# Side-chain preferences of a minibinder against prophage pi2 protein 38

The target is prophage pi2 protein 38 from Eubacteriales, possibly represented here by a single domain. Its site is a face of β-strands, bordered by a histidine-bearing loop and a short helical segment.

Target sequence: MTQIELCNQLKTIGYPVAYHHFTTSPDPPYIVYIRTTDDNISSDYKVHGKFKNYQVELYTVKKDLEAERKIEEILNTIDPEYKTFEEYIQSEQMYQVVYQIKVIERR

Starting minibinder, 70 residues: SRVREAGAEYRRLAAAGSRDGRPYMEILEVLIEIGDPEARATLREIARELLQMNFPQYVDRIYRLLQRAR

Every structure and every effect on binding is a computed judgement, drawn from a model's assessment of the interface rather than from measurement.

The binder engages mainly through its fourth helix, which meets the target's strands, the target loop from H20 to S25, and target S91 and E92. Below, target residues are always labelled as such, and all others belong to the binder. Each mutant derives from, and is compared with, the template, meaning the best design so far.

## The central helix and its flanks

Mutant 1 swaps V to Y at position 59 and D to I at position 60, and the predicted effect is strongly negative. In the template, V59 rests on target H20, while D60 hydrogen-bonds to target Y30 and the backbone of target F22. Isoleucine cannot make those bonds, which may be why the mutant has no reliable bound position.

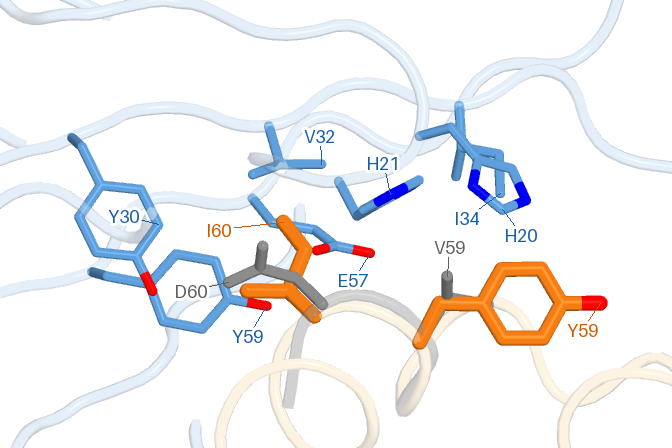
D to I at position 60 and V to Y at position 59, overlaid on the template pose near target H20, H21 and Y30, with old side chains gray, new ones orange and target residues blue. In every panel, a dashed line is a polar contact in that particular model; a bond that most other predictions lack is treated as absent in the text.

Mutant 2, with Y to F at position 63 and R to N at position 68, also has a large negative predicted effect. Y63 lies against target H21, and R68 bonds to the backbone of target S91 and pairs with target E92. The new complex is uncertain, but since phenylalanine keeps the ring, losing the long, charged arginine seems the likelier cause.

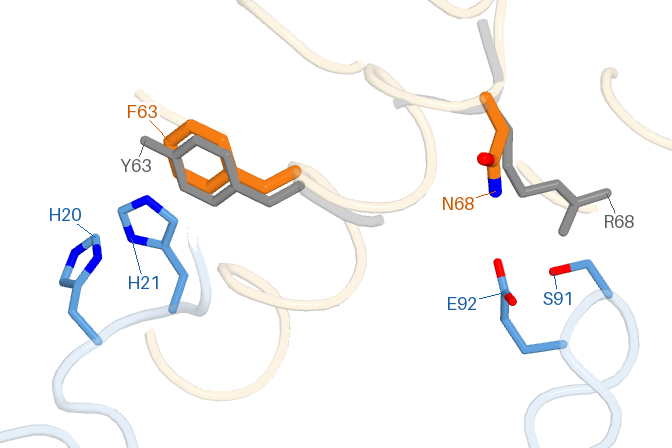
Y to F at position 63 and R to N at position 68, with target H21, S91 and E92.

For mutant 3, E to Y at position 29 and L to K at position 65, the prediction is strongly negative. E29, on the second helix, hydrogen-bonds to target S91, which L65 only grazes. With no dependable placement, disruption of that bonding cannot be separated from an effect of lysine on the binder's own packing.

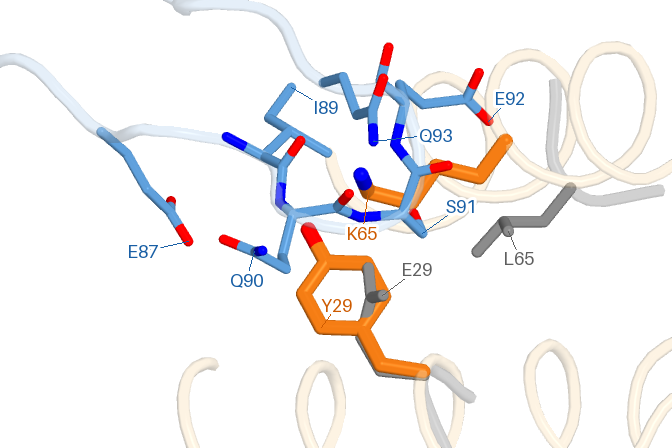
E to Y at position 29 and L to K at position 65, overlaid on the template pose near target S91 and E92.

Mutant 4 combines Q to Y at position 57, R to H at position 61 and Q to D at position 67. The predicted effect is negative and large, and docking becomes uncertain. Histidine probably cannot sustain the R61 salt bridge to target E87, and aspartate may fall short of target T23 and S25, the hydrogen-bond partners of Q67.

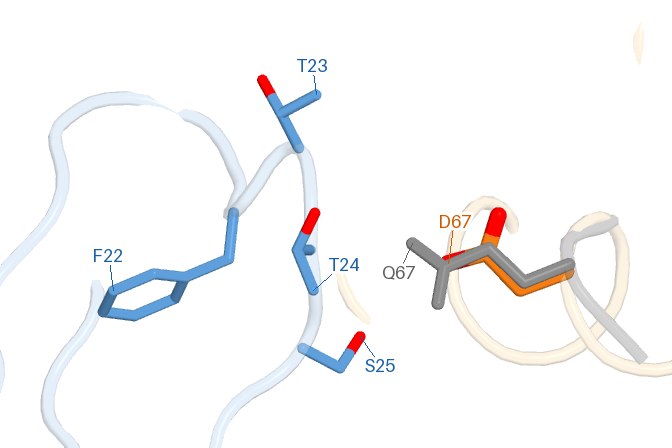
Q to D at position 67, overlaid on the template pose beside target F22 to S25.

Swapping V to S at position 59 and D to L at position 60 gives mutant 5 a strongly negative predicted effect and no settled orientation. Serine offers target H20 less nonpolar surface. Leucine resembles aspartate in shape but lacks its oxygens, so the lost hydrogen bonds are again suspect.

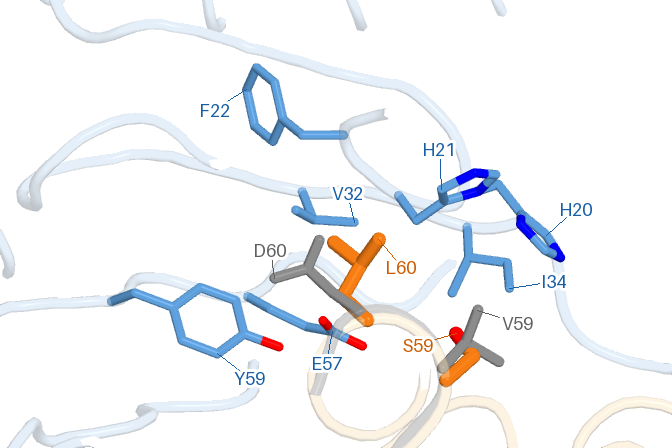
D to L at position 60 and V to S at position 59, overlaid on the template pose near target H20, F22 and V32.

Mutant 6 carries Q to R at position 57, D to H at position 60 and R to E at position 68. Its predicted effect is sharply negative. It removes the carboxylate facing target Y30 and turns the partner of target E92 into a like charge. Either could be responsible, as the structure is too uncertain to interpret.

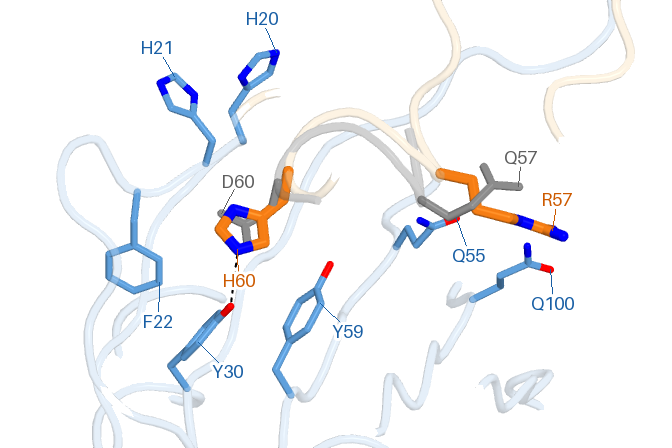
D to H at position 60 and Q to R at position 57, with target F22, Y30 and Q55.

In mutant 7, R to H at position 22, Y to K at position 58 and R to A at position 61 produce a large negative predicted effect. In this template R22 has no persistent partner and Y58 only brushes target E87, whereas R61 pairs with that glutamate and lies on target I89. Truncating R61 plausibly explains the poorly defined complex, although it is not isolated.

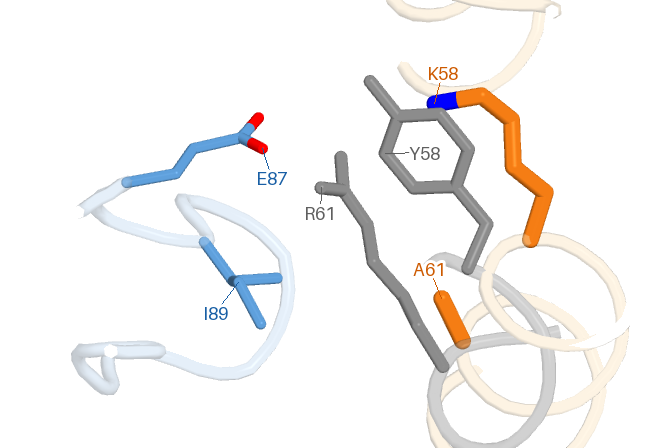
R to A at position 61 and Y to K at position 58, overlaid on the template pose near target E87 and I89.

Mutant 8 introduces V to M at position 59, Y to N at position 63 and R to E at position 64, with a strongly negative predicted effect. R64 lies among target S25, E92 and M94, forming a salt bridge with the glutamate. No trustworthy complex emerges, perhaps because an acid here repels target E92 while target H21 loses its aromatic neighbour.

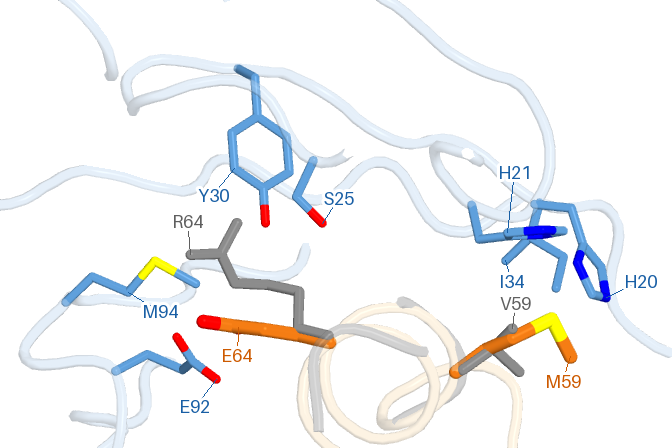
R to E at position 64 and V to M at position 59, overlaid on the template pose near target H20, E92 and M94.

With Y to I at position 63 and Q to E at position 67, mutant 9 has a heavily negative predicted effect and cannot be placed reliably. The ring beside target H21 is gone, and glutamate, unlike glutamine, cannot donate a side-chain hydrogen bond to the target loop. Both losses may contribute.

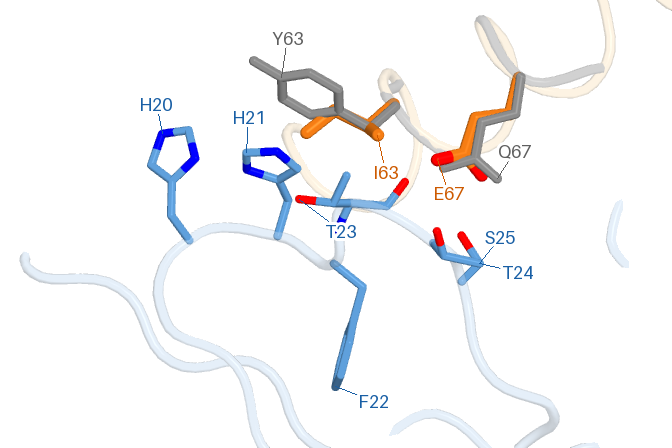
Q to E at position 67 and Y to I at position 63, overlaid on the template pose along target H20 to S25.

Mutant 10 swaps R to E at position 61, L to I at position 65 and R to K at position 68. The predicted effect is strongly negative, leaving the binding mode unresolved. The isoleucine and lysine are conservative replacements, so charge reversal opposite target E87 is the readiest explanation.

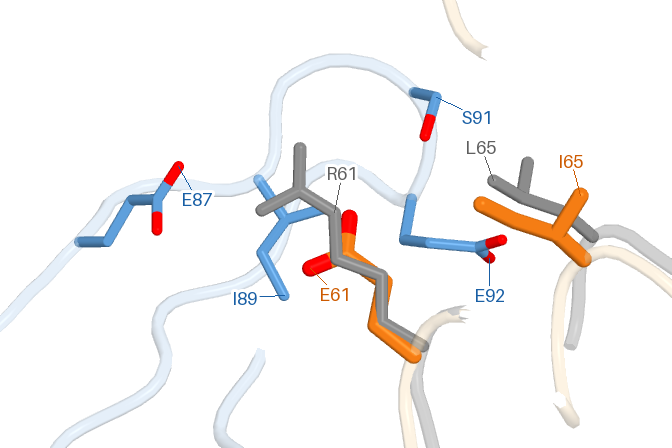
R to E at position 61 and L to I at position 65, overlaid on the template pose near target E87, I89 and E92.

## The strand face and the histidine loop

Mutant 11 has Q to M at position 57, D to E at position 60 and Y to L at position 63, and the predicted effect is negative. E60 preserves the aspartate's hydrogen bonds and also reaches target S25 and Y59, while L63 still meets target H21. However, M57 leans on target Q55 without the former backbone bond to target Q96, and P56 leaves target T36 and Q55. Loosening at this end of the helix may outweigh the gains.

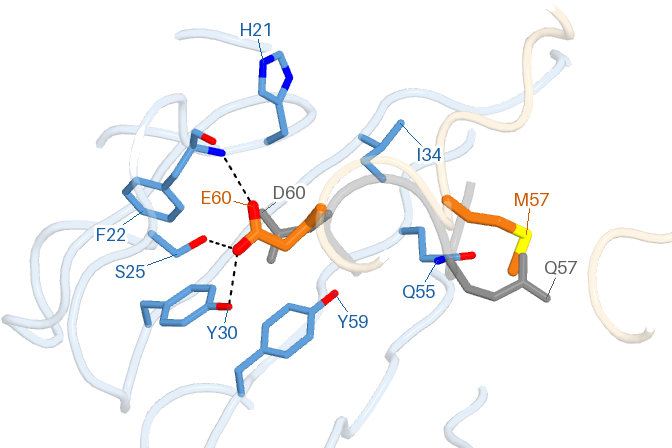
D to E at position 60 and Q to M at position 57, with target F22, Y30, Q55 and Y59.

In mutant 12, Q to E at position 57 and V to A at position 59 have a negative predicted effect. Alanine still touches target H20, but the backbone bond to target Q96 disappears and P56 again loses packing. The new glutamate sits near target E57, so repulsion may play a part.

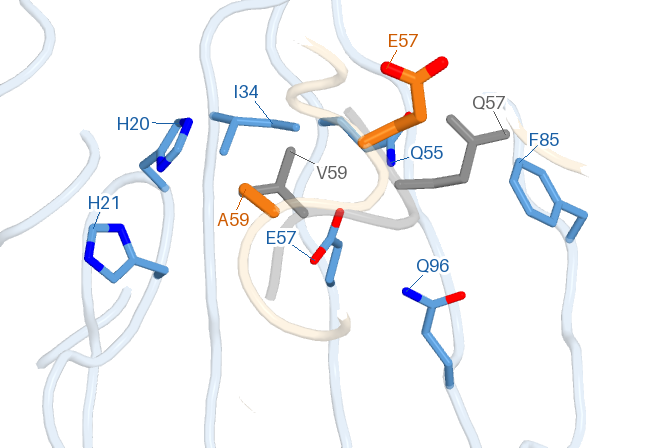
Q to E at position 57 and V to A at position 59, with target H20, Q55, E57 and Q96.

Mutant 13 joins Y to H at position 58, D to L at position 60 and R to F at position 61. Here the predicted effect is strongly negative, with no credible docking. Nonpolar side chains can neither hydrogen-bond to target Y30 nor pair with target E87, and their extra hydrophobic surface apparently does not compensate.

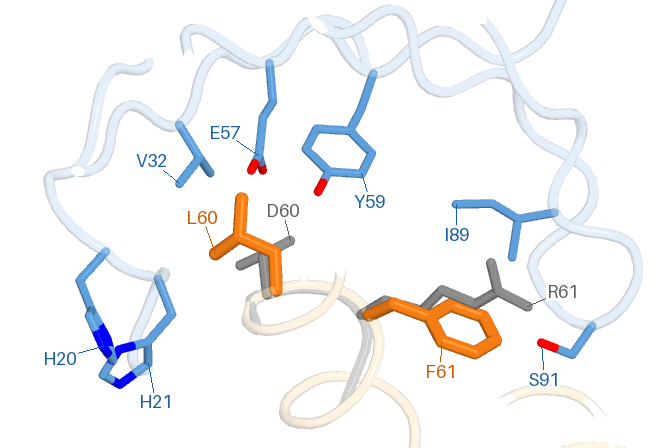
D to L at position 60 and R to F at position 61, overlaid on the template pose near target V32, Y59 and I89.

For mutant 14, V to R at position 59 and D to H at position 60, the predicted effect is large and negative. A long cation replaces the compact group on target H20, and a ring replaces the carboxylate by target F22. Either may fit poorly, although the geometry is too doubtful to tell.

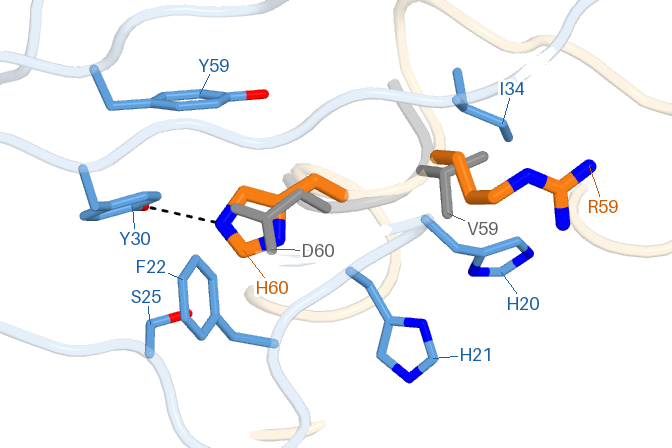
D to H at position 60 and V to R at position 59, with target H20, F22 and Y30.

Mutant 15 swaps V to I at position 59 and Q to R at position 67, and the predicted effect is positive. I59 stays on target H20 with slightly more nonpolar bulk. R67 retains the bonds to target T23 and S25 and adds one to the backbone of target F22. Arginine's reach may underlie the gain, though isoleucine could share the credit. Despite lost packing of P56 on target Q55 and of D60 on target Y30, this mutant becomes the template.

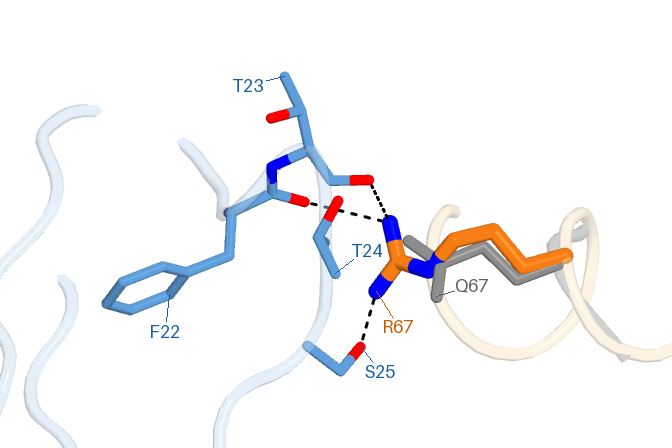
Q to R at position 67, with target F22, T23, T24 and S25.

Mutant 16 adds Q to L at position 57, I to Q at position 59 and R to A at position 68, for a strongly negative predicted effect. The complex is no longer well defined. Alanine cannot reproduce the bonds of R68 to target S91 and E92, and glutamine puts a polar group against target H20, making these plausible causes.

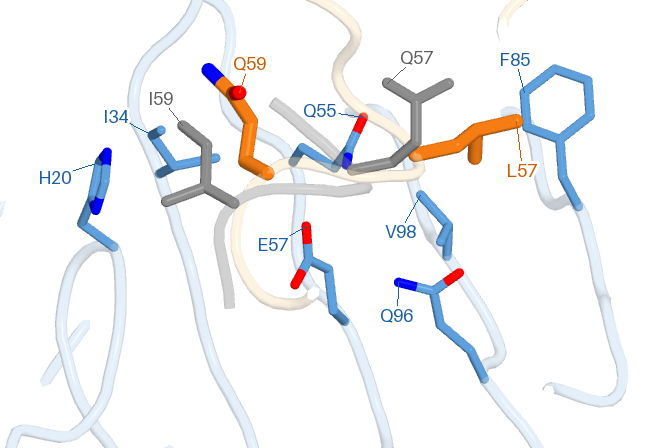
Q to L at position 57 and I to Q at position 59, with target H20, F85, Q96 and V98.

Mutant 17 combines L to V at position 50, Q to L at position 57 and D to E at position 60. The predicted effect is strongly positive, and all three swaps enter the template. L57 keeps the glutamine's contact with target F85 and its backbone bond to target Q96, while extending to target V98. E60 maintains the bonds to target F22 and Y30, and trades packing on target H21 for target Y30 and Y59. V50 makes no lasting contact.

Elsewhere, the P56 backbone bonds to target Q55, R61 meets target Y59 and R67 meets target T24, although bonds to target T23 and S25, from R67 and R64 respectively, lapse. Fuller coverage of the strands probably explains the gain, but no swap is isolated. The result also suggests that L57 was not the fault in mutant 16.

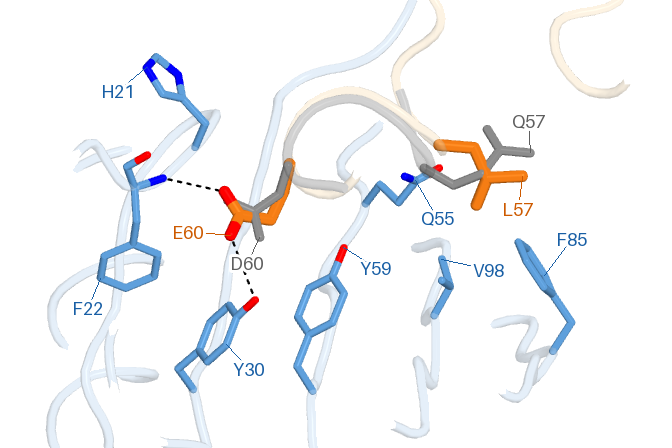
D to E at position 60 and Q to L at position 57, with target Y30, Y59, F85 and V98.

With L to I at position 57 and E to M at position 60, mutant 18 has a negative predicted effect. I57 keeps the leucine's partners. M60 touches a broad patch of the target loop and strands but forfeits the hydrogen bonds to target F22 and Y30, while P56 and R67 lose their bonds to target Q55 and F22, respectively. Packing alone seems an incomplete substitute for the carboxylate.

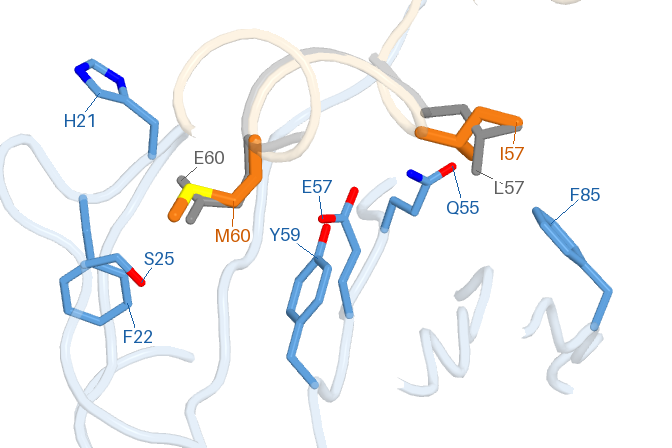
E to M at position 60 and L to I at position 57, with target H21, F22, Y59 and F85.

## The periphery of the interface

Mutant 19 swaps R to K at position 22 and D to T at position 36. The predicted effect is roughly neutral, and the template is retained. In this template R22 forms a salt bridge with target E87, which lysine does not hold, while neither residue at loop position 36 steadily engages the target. The bridge appears dispensable, perhaps because R61 pairs with the same glutamate.

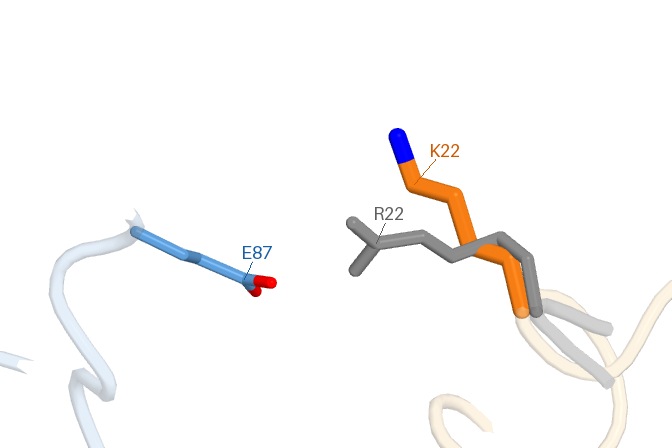
R to K at position 22, with target E87.

## The interface as a whole

The best design is mutant 17, whose predicted interface is confident and far better than that of the start. It carries L to V at position 50, Q to L at position 57, V to I at position 59, D to E at position 60 and Q to R at position 67.

Final sequence: SRVREAGAEYRRLAAAGSRDGRPYMEILEVLIEIGDPEARATLREIAREVLQMNFPLYIERIYRLLRRAR

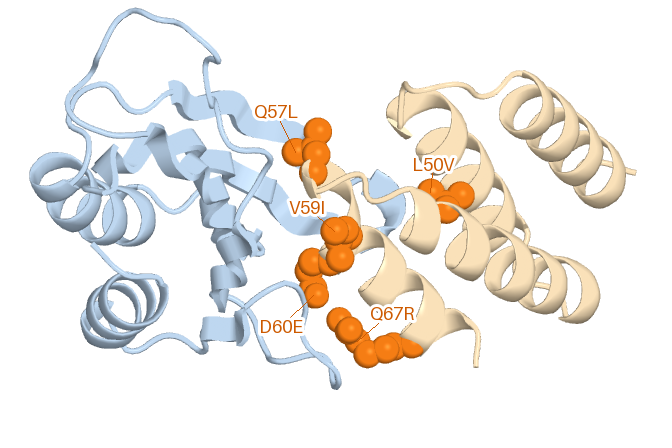
The final complex, with the target pale blue, the binder pale orange and side chains that differ from the start as orange spheres.

The predictions favor a helix that combines nonpolar packing with well-placed polar anchors, although every mutant carries several swaps, so individual preferences remain inferences. Position 60 suits a carboxylate that bonds to target Y30 and the backbone of target F22, with glutamate also reaching target Y59. Around it, the favored design places leucine at 57 over target F85 and V98, isoleucine at 59 on target H20 and tyrosine at 63 on target H21. Arginine at 67 supplies a long hydrogen-bond donor for the target loop, arginines at 61, 64 and 68 complement target E87 and E92, and E29 bonds to target S91.

The predictions disfavor nonpolar residues or histidine at 60, acids at 57, 61, 64, 67 or 68, short replacements for R61 or R68, and swaps that break the backbone bond between position 57 and target Q96.